Biochemist: The target is an NADP-dependent hydrogen dehydrogenase from an Erysipelotrichaceae bacterium, possibly just one domain: MRDSDKDYRVVVGMATCGIAAGARPVLNRLVEETSKNNYSCVVTQTGCIGLCVYEPIVEVFDKDGNKATYVHVDPEKAAVILRRHIGNGEIVEEYTIDSMKK

The starting nanobody, numbered sequentially along its chain, is: QVQLVESGGGLVQAGGSLRLSCAASGSISRFNYMGWYRQAPGKQREVVATSTRSGNAYYADSVKGRFTISRDNDKNTVDLQMNNLKPEDTADYYCRAVVYISDYSREEYWGQGTQVTVSS

Folding the sequences together gives this model.
């Protein structure tokens, strides 16, 4: 049985530019924190997201198709994203791609 | 167009229990989150417990093992069972409900609050 009963899908961009920008430690922290705190999400990786200048990128999808795109993520920000967005339902607006346009 | 009504607050001795209840009424019936926050005098409002639509629960470290959140999606209610209460738990407790509208946009609703006082 898949994790389709989870509330969120968390996706890390793992193309060459993402890996060079530090996506592996971000992925590792997301997996570690999800397991430790039993967050309702499945953590996956993908190839190119197409936004190399913003790497490391973490996308959070809910069941309704809503997506939040977090940029320049590091392992500590990854933990904050899980706690606030997945745990508390509080989108971390200061880490979103939209906040970079302000 | 959504009203959240809390109940169950009061005065209790340390070590005691209370059960808070929150009922949502109005035009919205499918909330992504329902949960409880609290604010003690002179402190910032803090999360106590949240429940996702699928029923997964998250707790602040200070209440883990003592508090239990439960949610009834059919009745649009969320309850907080508070056991082994401590004076530090004294606060105004607020119900919160959230529905996502779009990628970075949401509507959130708050109740008026219910006071919990834990005497030592």
């Amino acid at each position: 049985m898949r994790d389709s009963d989870k509330d969120y899908r968390v996706v890390v961009g793992m193309a060459t530019c993402g890996i060079a920008a530090g996506a592996r430690p971000v992925l590792n922290r997301l997996v570690e924190e999800t397991s430790k705190n039993n967050y309702s999400c499945v953590v996956t990786q993908t190839g190119c997201i197409g936004l190399c200048v913003y790497e490391p990128i973490v996308e959070v999808f809910d069941k309704d198709g809503n997506k939040a795109t977090y940029v320049h993520v590091d392992p500590e920000k990854a933990a904050v994203i899980l706690r606030r967005h997945i745990g508390n339902g509080e989108i971390v607006e200061e880490y979103t791609i939209d906040s970079m346009k302000k | 167009q959504v009203q959240l009504v809390e109940s169950g607050g009061g005065l209790v001795q340390a070590g005691g229990s209370l059960r808070l209840s929150c009922a949502a009424s109005g035009s919205i019936s499918r909330f992504n989150y329902m949960g409880w926050y609290r604010q003690a005098p002179g402190k910032q409002r803090e999360v106590v417990a949240t429940s996702t639509r699928s029923g997964n629960a998250y707790y602040a470290d200070s209440v883990k093992g003592r508090f239990t959140i439960s949610r009834d999606n059919d009745k649009n209610t969320v309850d907080l069972q508070m056991n082994n209460l401590k004076p530090e738990d004294t606060a105004d407790y607020y119900c919160r409900a959230v529905v996502y509208i779009s990628d970075y946009s949401r509507e959130e609703y708050w109740g008026q609050g219910t006071q919990v006082t834990v005497s030592s």

How does it sit?

Structural biologist: Binder Tyr33, Thr50 and Arg96 hydrogen-bond to the target's backbone from His85 to Gly89. CDR2 meets target Asp7, Ser40 and Asp64, while CDR3 lies along target Lys67 to Thr69. Every structure and binding effect here is a computed prediction, not a measurement.

Biochemist: Would Tyr104Ala, in CDR3, hurt binding?

Structural biologist: Yes, it's predicted to hurt. The tyrosine packs against target Ala68, Thr96 and Asp98 and hydrogen-bonds to Thr69's backbone. Alanine gives no reliable pose, probably because a methyl cannot span that surface.

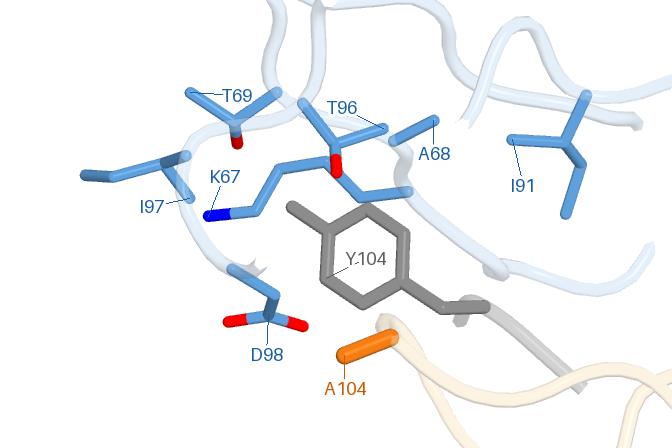
Tyr104Ala near target Ala68, Thr69 and Asp98, with the old side chain gray, the new one orange and target residues blue. Throughout, dashed lines are the polar contacts of just the one model drawn; a bond that most other predictions lack is treated as absent in the text.

Biochemist: If Tyr33Phe, in CDR1, were the only difference, would binding stay the same?

Structural biologist: No, predicted binding falls sharply, leaving no trustworthy pose. The tyrosine hydrogen-bonds to target Tyr8 and the backbone of His85 and Ile86. Phenylalanine lacks the hydroxyl, so a ring alone seems insufficient.

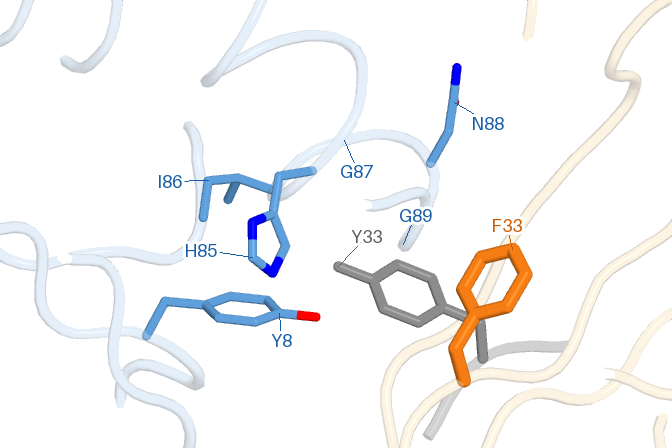
Tyr33Phe beside target Tyr8, His85 and Ile86.

Biochemist: Is binding diminished in the Tyr33His variant?

Structural biologist: No, it is greatly enhanced in the prediction. Histidine still packs against target Tyr8, Asn88 and Gly89 and bonds to Tyr8 and Ile86's backbone. Binder Asn32 and Tyr100 gain contacts, though Asn56 loses hydrogen bonds. A smaller polar ring may let the loops settle better. This becomes the baseline.

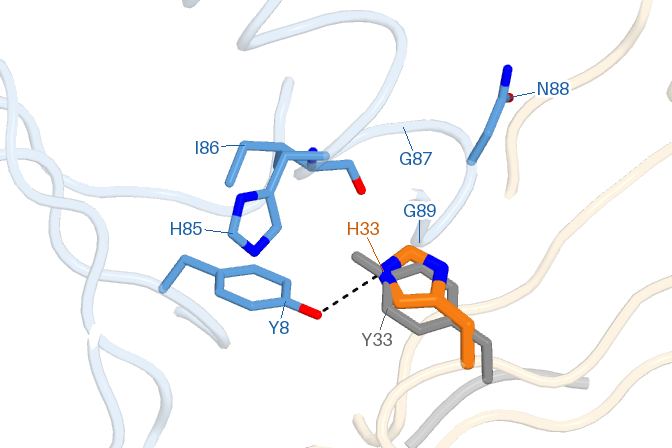
Tyr33His beside target Tyr8, Ile86 and Asn88.

Biochemist: Would Asp103Ser, in CDR3, weaken binding?

Structural biologist: No, likely no real effect. Serine keeps the hydrogen bond to target Lys67's backbone, though the packing there and binder Tyr104's backbone bond go. The charge appears dispensable. Asp103 stays.

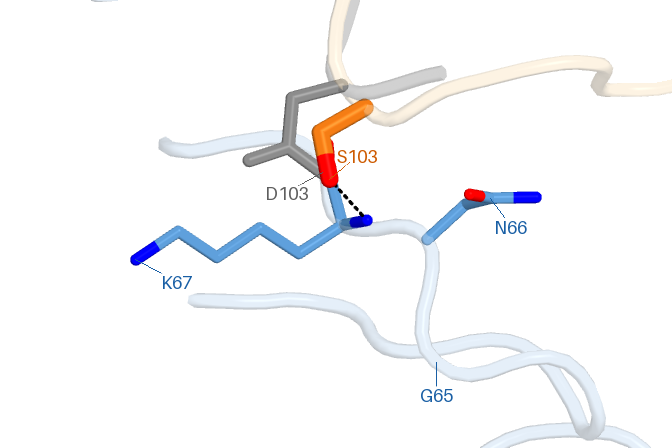
Asp103Ser next to target Lys67.

Biochemist: Would binding hold steady with Thr52Asn + Tyr58Phe + Tyr104Asn?

Structural biologist: No, it is expected to drop steeply, and the pose becomes uncertain. In the baseline, Thr52 bonds to target Asp7, Tyr58 to Ser40's backbone, and Tyr104 packs against Ala68 and Ile97. No single mutation can be blamed.

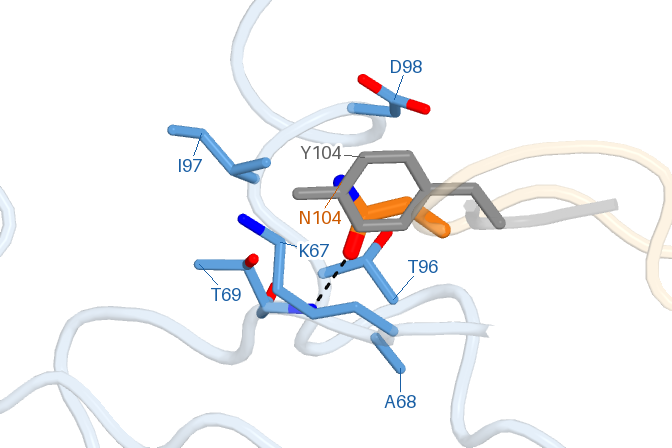
Tyr104Asn, one of this variant's mutations, near target Ala68, Thr69 and Ile97.

Biochemist: Does Thr52Glu, in CDR2, diminish binding?

Structural biologist: Yes, severely, by prediction, with no dependable pose. Threonine both packs against and hydrogen-bonds to target Asp7. A longer, negative side chain probably crowds and repels that aspartate.

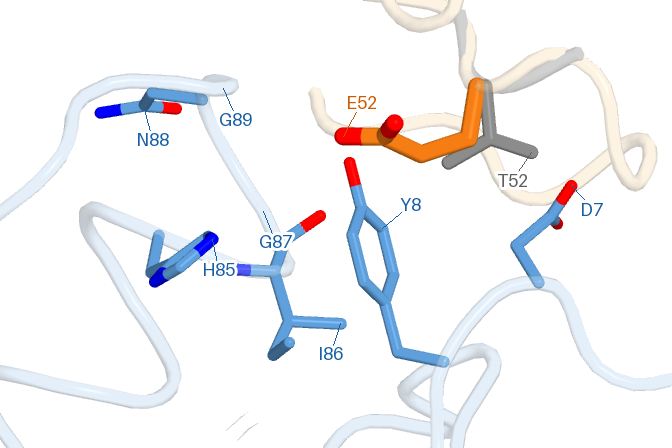
Thr52Glu laid onto the earlier design's pose, near target Asp7 and Tyr8.

Biochemist: Would Tyr58Gln, also in CDR2, hurt?

Structural biologist: No, it should help, according to the model. Glutamine retains the packing against target Tyr39 and Gly87, and its backbone partner shifts from Ser40 to Asn37. Binder Asn56 gains a bond to target Asn38's backbone, while Tyr104 loses one to Thr69. A flexible amide may suit this edge better. The baseline now includes Gln58.

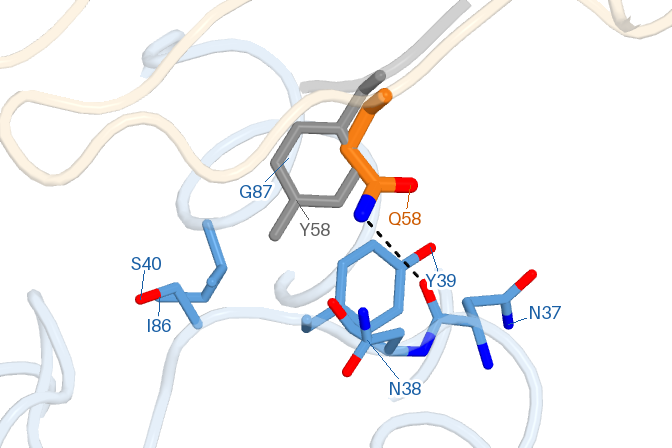
Tyr58Gln near target Asn37, Tyr39 and Gly87.

Biochemist: With only nearby Asn56Leu added, would binding remain the same?

Structural biologist: No, modelled binding decreases greatly. Leucine packs against target Tyr39 and Ser40 but cannot make asparagine's hydrogen bond to Asn38's backbone. Binder Tyr104 regains its Thr69 bond, which apparently doesn't compensate.

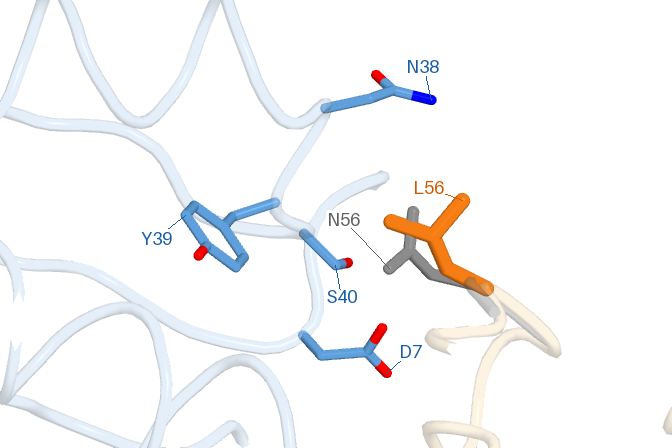
Asn56Leu beside target Asn38, Tyr39 and Ser40.

Biochemist: Is binding reduced by Ser102Ala, in CDR3?

Structural biologist: No, it is predicted to be about the same. Serine only grazes target Asn66, and alanine bonds to it through the main chain, so the hydroxyl seems unimportant. The baseline stands.

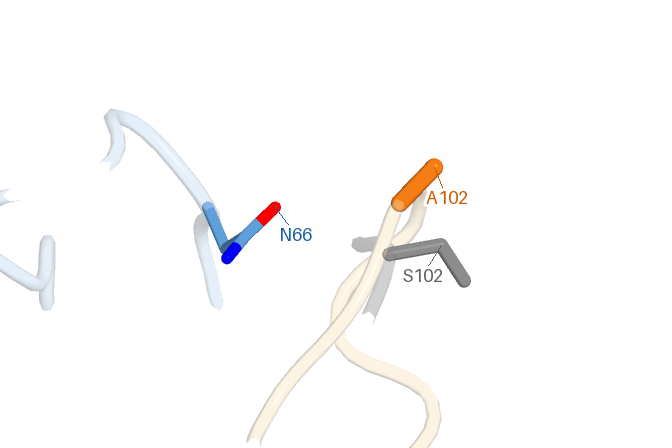
Ser102Ala next to target Asn66.

Biochemist: Would Thr50Pro + Arg96Pro + Tyr100Arg harm binding?

Structural biologist: Yes, it's predicted to hurt badly, and no convincing pose emerges. Thr50, Arg96 and Tyr100 all hydrogen-bond to the target's backbone between Gly87 and Gly89. Prolines cannot donate such bonds and may distort the binder's strands, but the individual effects are inseparable.

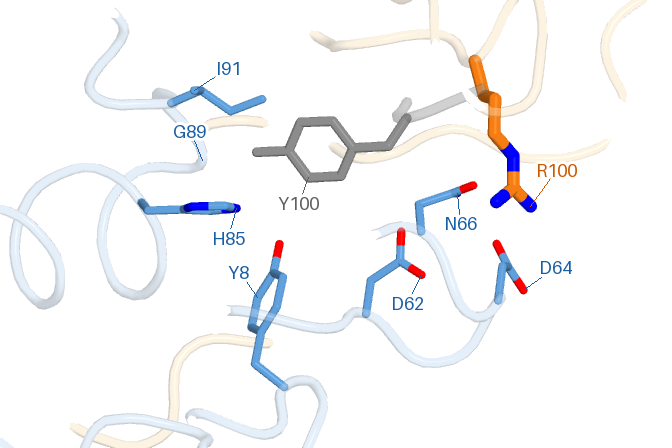
Tyr100Arg, one of this variant's mutations, laid onto the earlier design's pose near target Tyr8, Asn66 and His85.

Biochemist: Would His33Gln + Ser54Pro + Ser102Ala leave binding unchanged?

Structural biologist: No, computed binding plunges, without a reliable pose. His33 bonds to target Tyr8 and the backbone around Gly87, and Ser54 holds Asp7 through both main chain and side chain, which proline cannot. Ser102Ala was neutral alone, so suspicion falls on the other two.

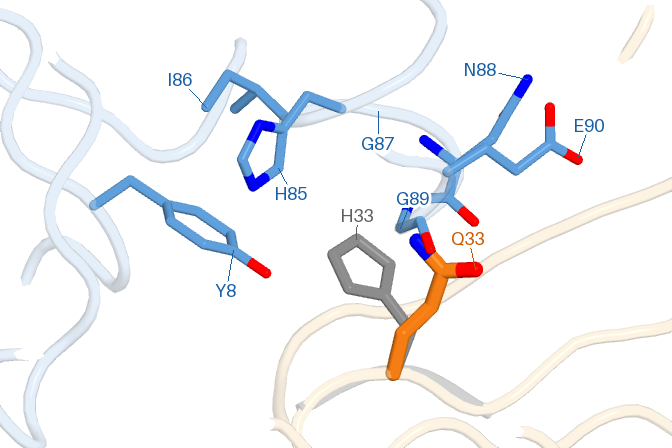
His33Gln, one of this variant's mutations, laid onto the earlier design's pose near target Tyr8 and Gly87.

Biochemist: Is binding diminished with Tyr100Trp, in CDR3?

Structural biologist: No, the prediction barely moves. Tryptophan loses tyrosine's hydrogen bonds to target Asn66 and Gly89, and trades packing against Tyr8 for Asp62, while still touching Asn66, His85 and Ile91. Those bonds seem replaceable. Tyr100 stays in the baseline.

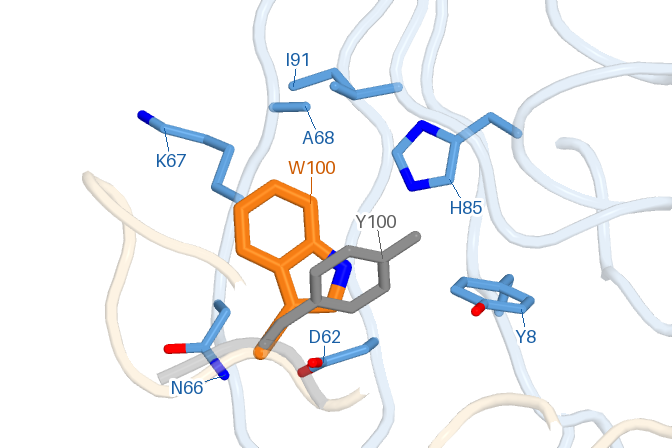
Tyr100Trp among target Asp62, Asn66, His85 and Ile91.

Biochemist: Would Asp103Ile hurt?

Structural biologist: Yes, predicted binding weakens. Isoleucine packs against target Lys67 but loses the bond to its backbone, which both aspartate and serine make.

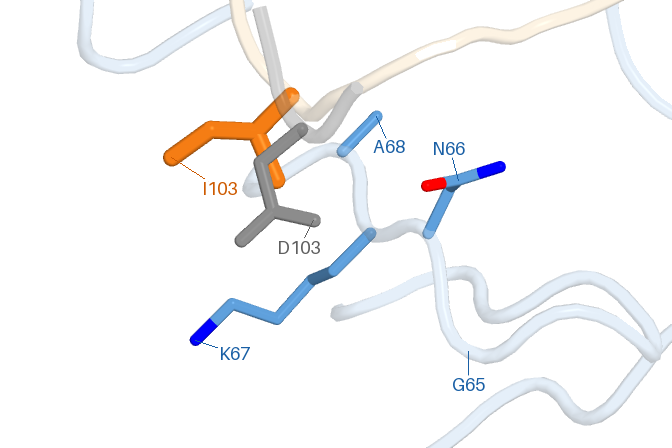
Asp103Ile next to target Lys67 and Ala68.

Biochemist: If Asp103Phe were the only change, would binding match the baseline?

Structural biologist: No, it is expected to decrease. The ring likewise rests on target Lys67 without hydrogen-bonding, suggesting that this position prefers a small polar group to hydrophobic bulk.

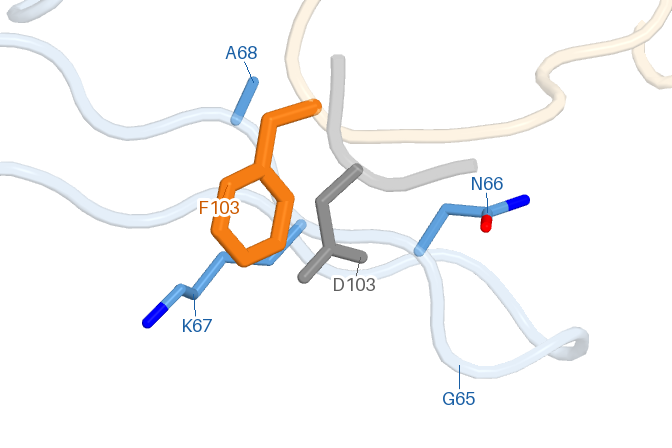
Asp103Phe next to target Lys67 and Ala68.

Biochemist: Does binding suffer with Val98Gln + Tyr100Arg + Ser102Met, all in CDR3?

Structural biologist: No, it is predicted to improve. Gln98 bonds to target Gly89's backbone, which valine only brushed, and Met102 packs against Asn66. Arg100 touches just Asn66, giving up tyrosine's broader contacts. Elsewhere, binder Thr50 gains a bond to target Asn88 and Ile101 packs against His85, while Asp103's side chain loses its Lys67 bond. The credit belongs to the set, which enters the baseline.

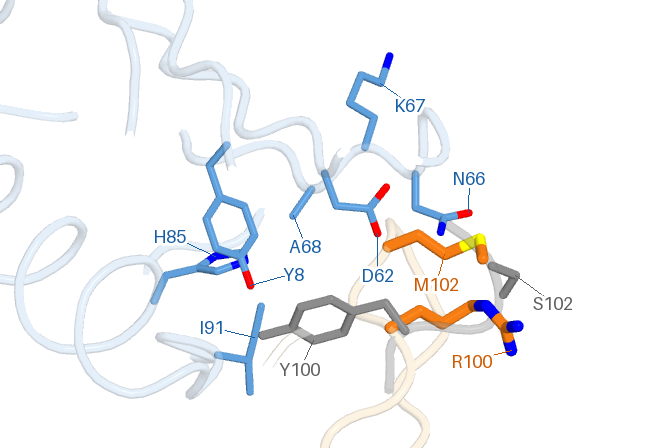
Tyr100Arg + Ser102Met, from this variant, near target Asn66, His85 and Ile91.

Biochemist: Would Ser105Thr, further along CDR3, hurt?

Structural biologist: No, likely no real effect. Either residue scarcely reaches target Asp98, and small packing losses at binder Arg100 and Tyr104 seem to cost little. Ser105 stays.

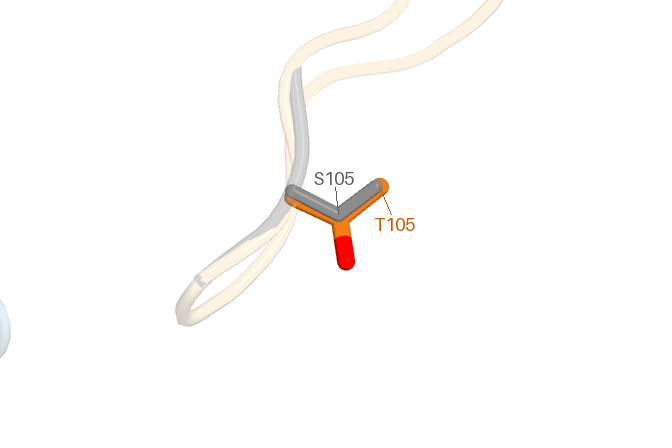
Ser105Thr, with no target residue close enough to be drawn.

Biochemist: With Asn56Arg as the only difference, would binding remain the same?

Structural biologist: Yes, roughly, in the prediction. Unlike leucine, arginine preserves the bond to target Asn38's backbone, and it still packs against Ser40. It also brings positive charge near target Lys6, and binder Gln58 loses its Tyr39 packing. Asn56 is kept.

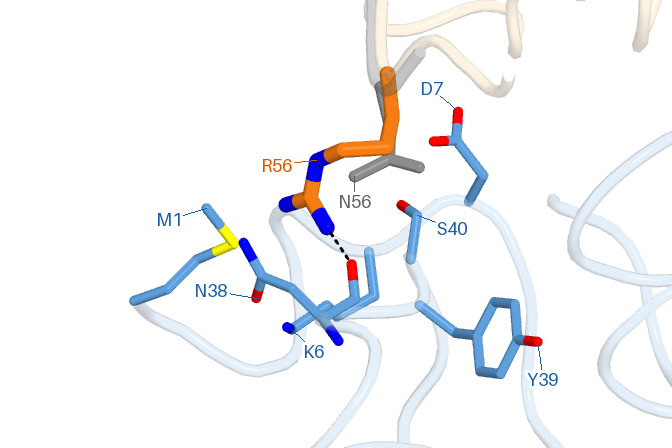
Asn56Arg near target Lys6, Asn38 and Ser40.

Biochemist: Which design comes out best overall?

Structural biologist: The one carrying Tyr33His + Tyr58Gln + Val98Gln + Tyr100Arg + Ser102Met, with a confidently modelled interface and far better predicted binding than the start: QVQLVESGGGLVQAGGSLRLSCAASGSISRFNHMGWYRQAPGKQREVVATSTRSGNAQYADSVKGRFTISRDNDKNTVDLQMNNLKPEDTADYYCRAQVRIMDYSREEYWGQGTQVTVSS

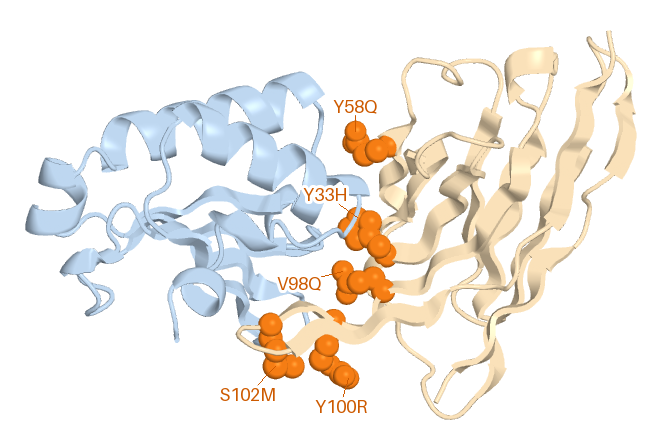
The final complex, with the target pale blue, the binder pale orange and side chains that differ from the start as orange spheres.

Biochemist: So what does this target want from a binder?

Structural biologist: The predictions favor hydrogen bonds to its backbone from Ile86 to Gly89, supplied by binder His33, Thr50, Arg96 and Gln98. Position 33 does best with a compact polar ring. Small hydroxyl side chains at binder 52 and 54 hold target Asp7, position 56 needs a hydrogen-bonding group for Asn38's backbone, and 58 prefers glutamine to tyrosine.

In CDR3, they favor a small polar residue at 103 and a large one, such as tyrosine, at 104, while 100, 102 and 105 tolerate some change. Binder Arg30, Arg53 and Arg106 form salt bridges with the target's acidic residues, though their importance is untested.

They disfavor phenylalanine at 33, glutamate at 52, alanine at 104 and hydrophobic replacements at 56 or 103. Prolines at contact positions also look risky, although they appear only alongside other mutations.